Mutating a nanobody against a Pseudomonas DUF2218 protein

The target is a DUF2218 domain-containing protein from Pseudomonas: MPESRATVSTEHAVRCVTRLCRHWSHKFQVSFDESRGEIFFDPARCVLTVIEGGLQVLIEAPDEATLDQLEPVVADHLQRMVADEALQISWQR

The starting nanobody, numbered sequentially like the target, is: EVQLLESGGGEVQPGGSLRLSCAASGFTLGDYFIHWYRQAPGKQREWVSTIFFDGDTDYASSVKGRFTISRDNAKNTLYLQMSSLRAEDTAVYYCAKLGDGPFTTGEDDYWGQGTLVTVKP

Predicted structure:
């Protein structure tokens, strides 16, 4: 299954995970705590993991076209969670 | 249909207060991130404040301690209480709703038309 990953440096990793997961919980199936979030976009999913100094983001999707669609959406929404901090998000496949 | 309508702008003296309102329709305001932005003459639109669905809030450093974002879910209305106003707060103030995610055809950010706040010199 195609995957895309990013490691994001931020002082607000827990805030990013919890805010993003709460934002999408009214629309998608979401499971999260302060260290990890999982969002089911069906047929794709996004996993966010708090790490030292930031977070790791994983997108799993059924094909490359779906990854192309999801990468900018996830990145844009993460940036909106920490409005005063510019995030650098580089996807690796 | 999503609509956002700002009101409450006007002229005020330095140190004065205003309360802006943003009436939302076509969606439940409490289910989304809702923001205030402002645009001063000749400048780019800048973020002011955000209220999250869980009631958490965040503010630009330039307004922190002077502005308070809040909402009334029963009225589906967002507020921005502004106090200790300064000349540099003069701008058109907009409320905004973020687009909701992948796979939603036509999902865009929605902006109101704005309400003008003028802090007289």

All structures and outcomes here come from computation, not from measurement.

1. Phe53Pro/Asp54Asn, in CDR2, is predicted to bind worse than the starting design, which is the first template. Proline restricts the loop backbone and asparagine removes a negative charge. Neither design can be placed reliably on the target, so contacts cannot explain the result. The template stays as it is.

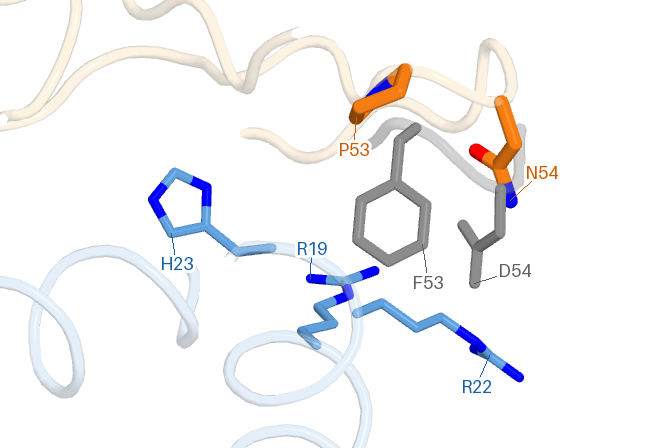
Phe53Pro/Asp54Asn is shown with old side chains in gray, new ones in orange, and target Arg19, Arg22 and His23 in blue. Dashes in these pictures mark polar contacts in a single prediction; the description keeps to bonds found in a majority of the models.

2. The CDR3 mutant Asp100Gly/Asp109Ser is predicted to bind less avidly than the template. Both mutations remove a carboxylate, and glycine also loosens the backbone. The binding mode is still uncertain, so no particular contact can be blamed, and both aspartates stay.

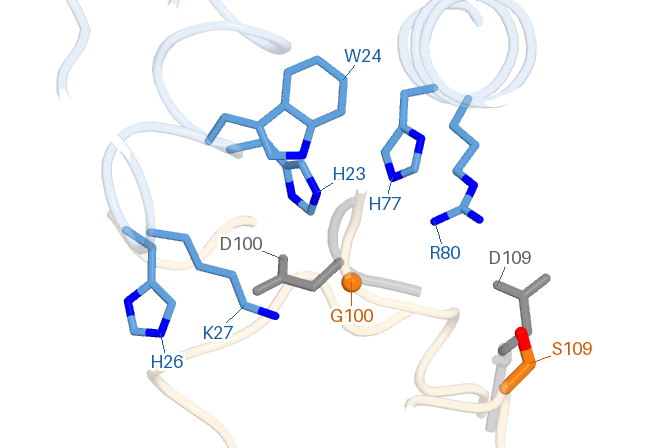
Asp100Gly/Asp109Ser is shown with target His23, Trp24, His26, Lys27, His77 and Arg80.

3. With Leu98Gln/Gly99Asp in CDR3, predicted affinity increases, and a well-defined complex emerges. Gln98 rests against target His23 and Arg80. Asp99 makes a backbone hydrogen bond to target His23, a hydrogen bond to His77 and a salt bridge with Arg80. Polar and acidic groups plausibly suit this patch of histidine and arginine, although neither mutation is tested alone. This mutant becomes the template.

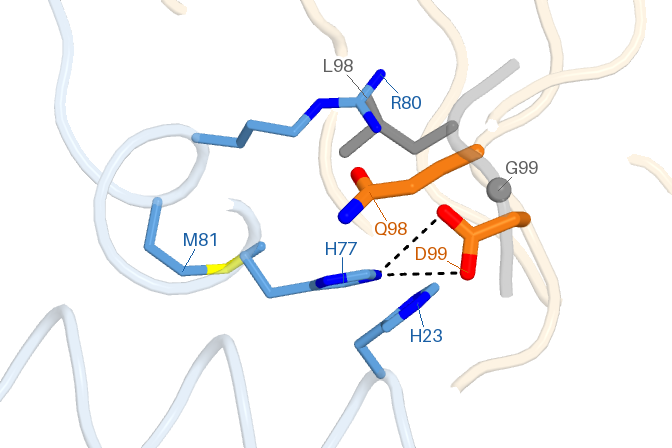
Leu98Gln/Gly99Asp is shown with target His23, His77, Arg80 and Met81.

4. If tested, Asp58Leu/Gln98Glu/Gly101Tyr, spanning CDR2 and CDR3, is expected to come out behind the template. Before mutation, Asp58 pairs with target Arg19 and touches Ala83, Gln98 lies against target His23 and Arg80, and Gly101 grazes target Trp24 and Phe28. Afterward, the nanobody has no reliable placement. A lost salt bridge or crowding at position 101 could be responsible, but the effects cannot be separated. The mutant is dropped.

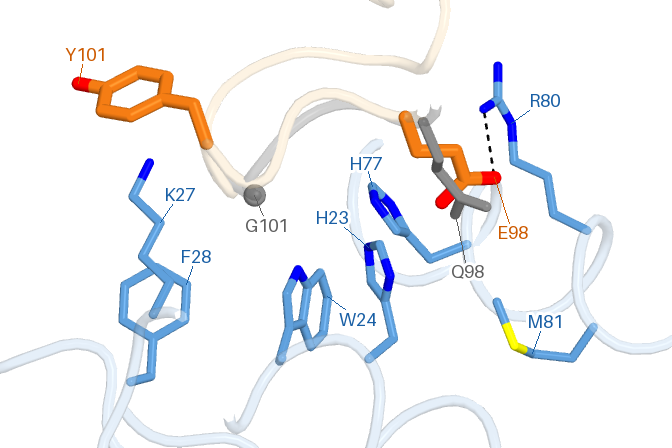
Gln98Glu/Gly101Tyr is shown with target His23, Trp24, Lys27, Phe28, His77, Arg80 and Met81.

5. Next to the template, the CDR2 mutant Phe52Tyr/Phe53Asp is predicted to bind better. Phe52 lay against target Arg19 and Met81; tyrosine stays against Arg19 and hydrogen bonds to it. Phe53 contacted target Arg22 and His26; aspartate stays against Arg22 and forms a salt bridge with it. These arginines may prefer polar partners to plain aromatic rings. Elsewhere, binder Tyr32 meets target His26 and binder Asp100 gains backbone hydrogen bonds to target Trp24 and His77, while binder Gln98 and Asp109 lose contacts with target Arg80. Both mutations are carried forward.

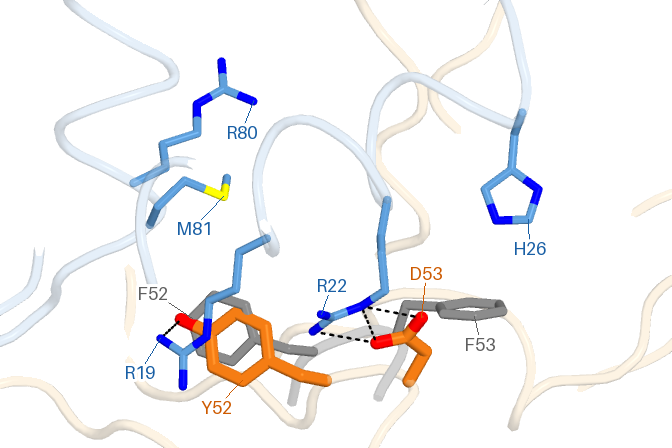
Phe52Tyr/Phe53Asp is shown with target Arg19, Arg22, His26, Arg80 and Met81.

6. Tyr59Val/Asp100Lys is predicted to bind far less avidly than the template. Tyr59, in CDR2, only brushes target Ala83 and Asp84. Asp100, in CDR3, has backbone hydrogen bonds to target Trp24 and His77 and a salt bridge with Arg80. The mutant has no dependable binding mode. Putting a positive charge near that arginine is the likelier cause, though the valine may contribute. Neither mutation is kept.

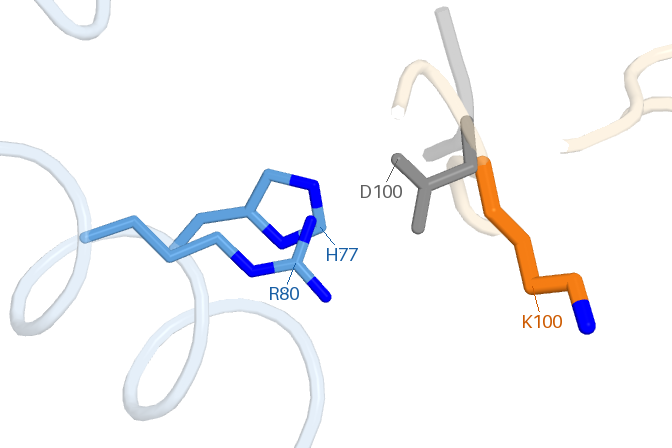
Asp100Lys is shown with target His77 and Arg80.

7. With Phe33Ile alone, in CDR1, computed affinity rises. Phenylalanine touched target Arg19, His23 and Met81, and isoleucine retains His23 and Met81. Binder Tyr52 trades its hydrogen bond to target Arg19 for one to the Ala83 backbone and settles against Met81. Framework Trp47 reaches target Asp84, while binder Asp58 loses its contacts with target Arg19 and Ala83. The smaller hydrophobic side chain seems to let its neighbors seat more favorably. Ile33 joins the template.

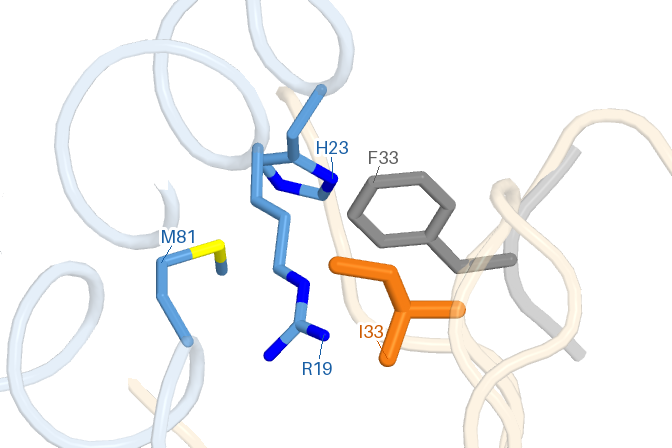
Phe33Ile is shown with target Arg19, His23 and Met81.

8. The CDR3 mutant Asp99Gly/Phe103Tyr/Gly106Glu is expected to come out ahead of the template. Back as glycine, position 99 keeps its backbone hydrogen bond to target His23 but loses that to His77. Tyr103 covers target Gln69 and Leu70 as phenylalanine did, giving up Thr66. Glu106 preserves a backbone hydrogen bond to target Asp76, yet brings a like charge close to it. Binder Asp58 also gains a hydrogen bond to the backbone of target Ala83. These mixed changes do not clearly explain the gain. All three mutations enter the template.

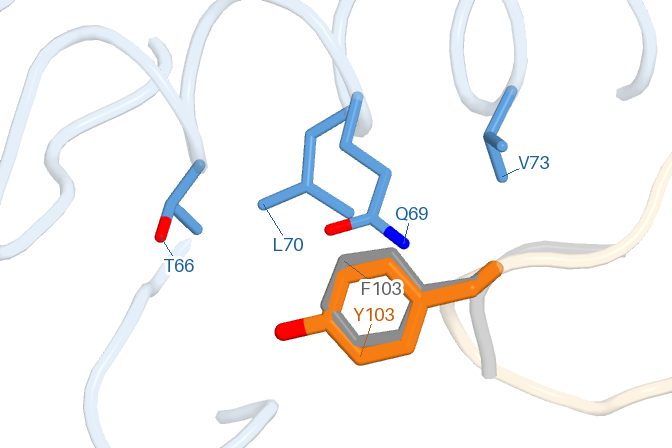
Phe103Tyr is shown with target Thr66, Gln69, Leu70 and Val73.

9. Compared with this template, Tyr32Arg/Asp109Tyr is predicted to bind far worse. In CDR1, Arg32 touches and hydrogen bonds to target His26, as tyrosine did. In CDR3, Asp109 has by now regained its salt bridge with target Arg80, and Tyr109 replaces it with a hydrogen bond and packing. Binder Ile33, Gly99 and Asp100 all lose contacts with target His23. The missing charge pair and this wider loosening may account for the drop. The template is unchanged.

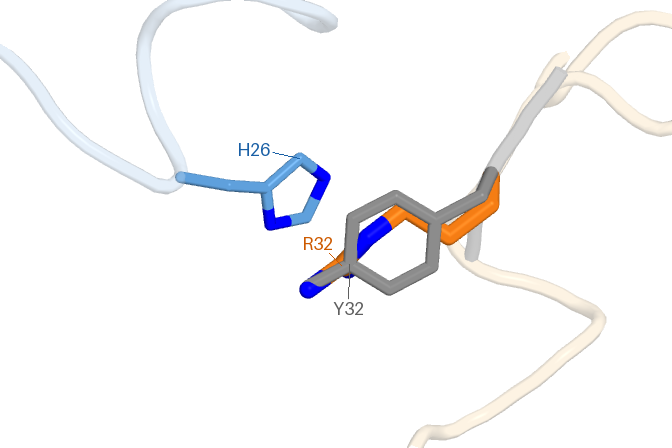
Tyr32Arg is shown with target His26.

10. Tyr103Ser/Thr105Gln, in CDR3, is expected to bind less avidly than the template. Serine gives up the ring's contact with target Gln69 and Leu70 and only skims Val73 and His77. Gln105 keeps threonine's contact with target Asp76 but not Val73. Binder Pro102 leaves target Phe41, and binder Glu106 loses its backbone bond to target Asp76. New hydrogen bonds from binder His35 and Tyr37 to target Arg80 apparently do not repay the lost packing. The mutant is set aside.

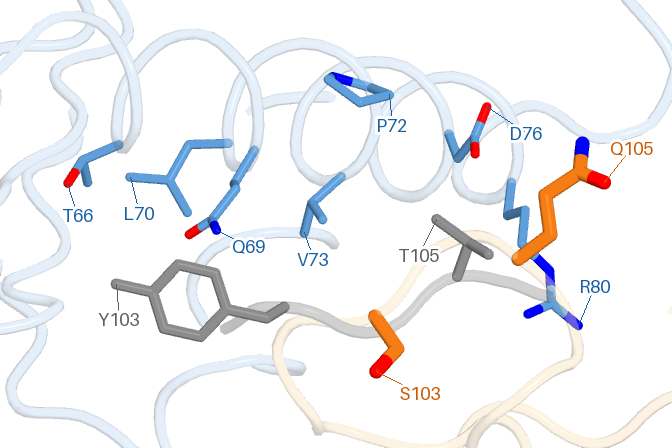
Tyr103Ser/Thr105Gln is shown with target residues including Gln69, Leu70, Val73 and Asp76.

11. With Asp56Leu/Glu106Lys, modelled affinity decreases. In CDR2, Asp56 forms a salt bridge with target Arg19, whereas leucine hardly reaches Arg15 and Arg19. In CDR3, Lys106 keeps the backbone hydrogen bond to target Asp76 and removes the like charge, but gains no salt bridge. Binder Pro102 again leaves target Phe41. Any relief of repulsion seems too small to offset these losses, and the template stands.

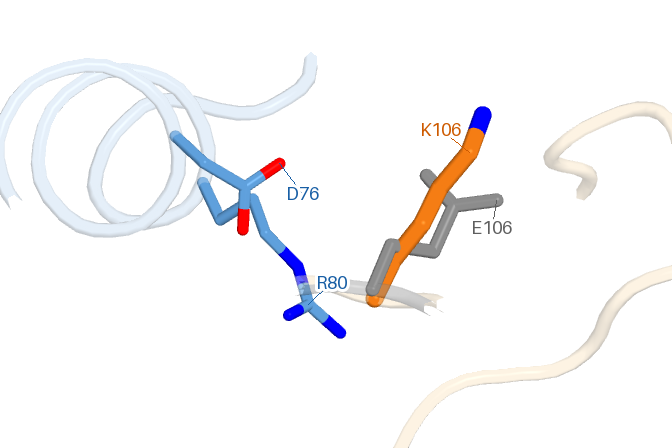
Glu106Lys is shown with target Asp76 and Arg80.

12. If tested, the CDR3 mutant Glu106Lys/Asp109Gln is expected to fall far behind the template. Glu106 had a backbone bond to target Asp76 and Asp109 a salt bridge with target Arg80, but the mutant cannot be positioned with any certainty. Since Lys106 allowed a defined complex in the previous mutant, suspicion falls on the loss of Asp109, though neither mutation is isolated. Both are discarded.

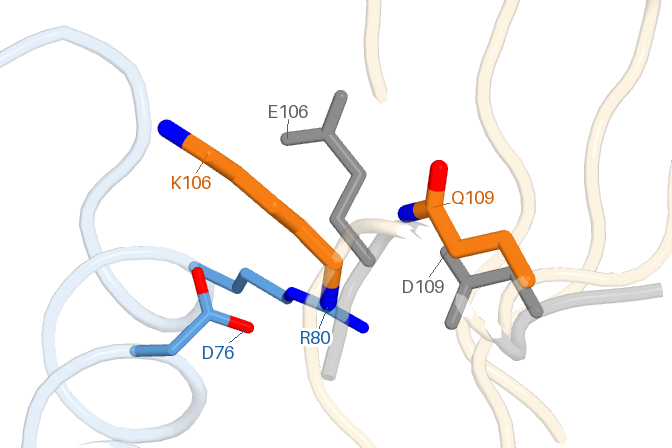
Glu106Lys/Asp109Gln is shown with target Asp76 and Arg80.

13. Next to the template, Thr50Leu/Gln98Asp is predicted to bind much worse. In CDR2, Leu50 presses against target Ala83, which threonine only grazed. In CDR3, Asp98 stays against target His23 and Arg80 and adds a salt bridge with Arg80, but loses glutamine's packing and hydrogen bond with His77. Binder Tyr32 loses its packing with target His26, and binder Asp58 its hold on target Ala83 and Asp84, although other contacts form, including binder Asp31 with target His26. A new salt bridge may be worth less than the contacts lost alongside it. The mutant is not kept.

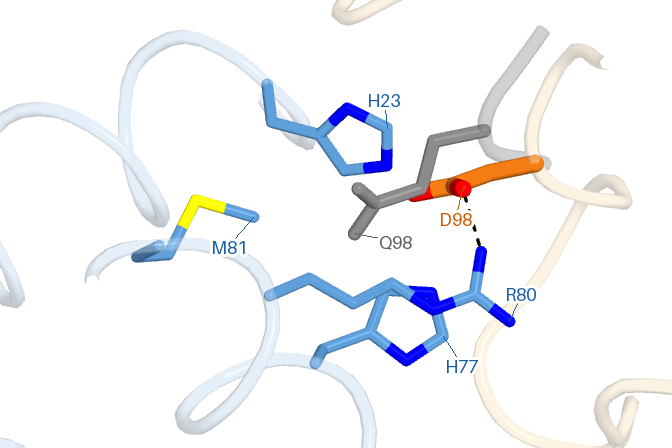
Gln98Asp is shown with target His23, His77, Arg80 and Met81.

14. Ile33Val/Tyr52Ala, in CDR1 and CDR2, is expected to bind far less avidly than the template. Val33 touches target Arg19 and Met81 instead of His23 and Met81. Ala52 keeps only target Arg19, losing tyrosine's packing against Met81 and its hydrogen bonds to the Met81 and Ala83 backbone. Salt bridges from binder Asp54 to target Arg19 and binder Lys64 to target Asp84 also break, while binder Asp58 finds target Arg15. Shrinking both side chains probably leaves this area underfilled. Ile33 and Tyr52 stay.

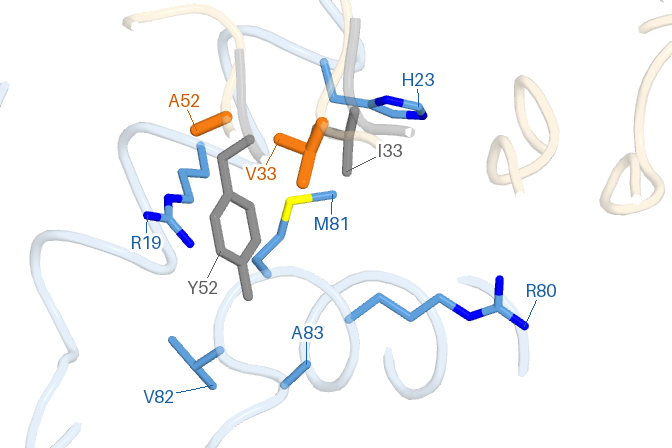
Ile33Val/Tyr52Ala is shown with target Arg19, His23, Arg80, Met81, Val82 and Ala83.

15. With Gly101Met alone, in CDR3, predicted affinity falls. Glycine lies in light contact with target Trp24, Lys27, Phe28, Val73 and His77, whereas methionine rests only on Lys27. Binder His35 gains a hydrogen bond to target Arg80, but binder Lys64, Tyr103 and Glu106 lose contacts with target Asp84, Gln69 and Asp76, respectively. The loop may need glycine's small size or flexibility to sit close, and the template retains it.

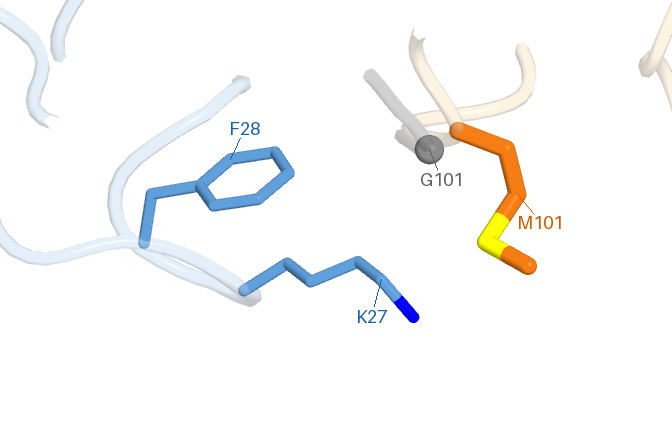
Gly101Met is shown with target Lys27 and Phe28.

16. Thr50Ala/Thr104Val is expected to come out far behind the template. Thr50, in CDR2, only brushes target Ala83, while Thr104, in CDR3, makes a backbone hydrogen bond to target His77. Neither replacement holds a lasting contact. Binder Tyr103 also leaves target Leu70, and binder Thr105 leaves target Val73 and Asp76. Valine resembles threonine in size but lacks its hydroxyl, which may help shape the loop, though an effect of Ala50 cannot be excluded. The mutant is dropped.

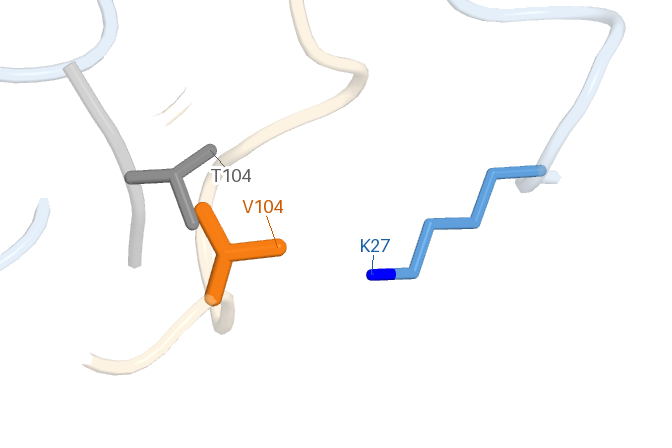
Thr104Val is shown with target Lys27, with the old binder laid onto the new pose.

The best design overall is mutant 8, which is predicted to bind far better than the start and has a confidently modelled interface. With position 99 back to glycine, its net mutations are Phe33Ile/Phe52Tyr/Phe53Asp/Leu98Gln/Phe103Tyr/Gly106Glu.

Its sequence is: EVQLLESGGGEVQPGGSLRLSCAASGFTLGDYIIHWYRQAPGKQREWVSTIYDDGDTDYASSVKGRFTISRDNAKNTLYLQMSSLRAEDTAVYYCAKQGDGPYTTEEDDYWGQGTLVTVKP

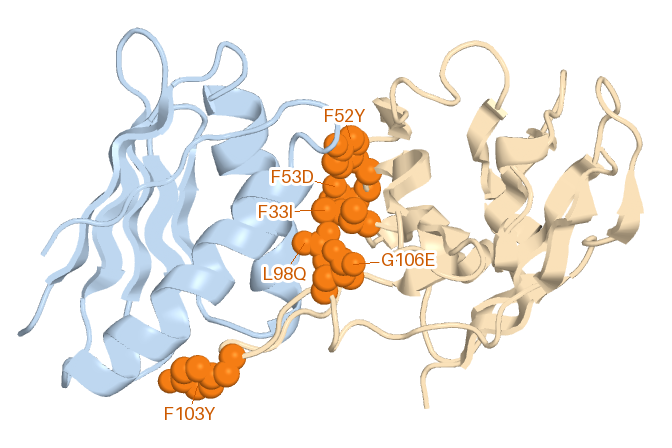
The final complex is shown with the target in pale blue, the binder in pale orange, and side chains that differ from the start as orange spheres.

The predictions favor a binder that meets this target's arginines with acidic side chains: Asp53, Asp54 and Asp56 facing target Arg19 and Arg22, and Asp109 facing target Arg80. Around target His23 and Met81, they favor a medium-sized hydrophobic residue, Ile33, the only improvement isolated by a single mutation. Beside it, Tyr52 offers both a ring for packing and hydrogen bonds to the target backbone. Neutral, polar Gln98 spans target His23, His77 and Arg80, while Tyr32 holds target His26.

Along CDR3, the favored pattern is backbone hydrogen bonding at positions 99, 100, 104 and 106, with glycine at 101 and threonine at 104 and 105. Pro102 lies against target Phe28 and Phe41, and an aromatic ring at binder position 103 covers target Gln69 and Leu70.

The predictions argue against bulk at binder position 101. From combined mutations, and so less certainly, they also argue against removing the acids at 54, 56, 100 or 109, shrinking 52 or 103 to a small residue, replacing the threonines at 50 and 104, or making position 98 acidic.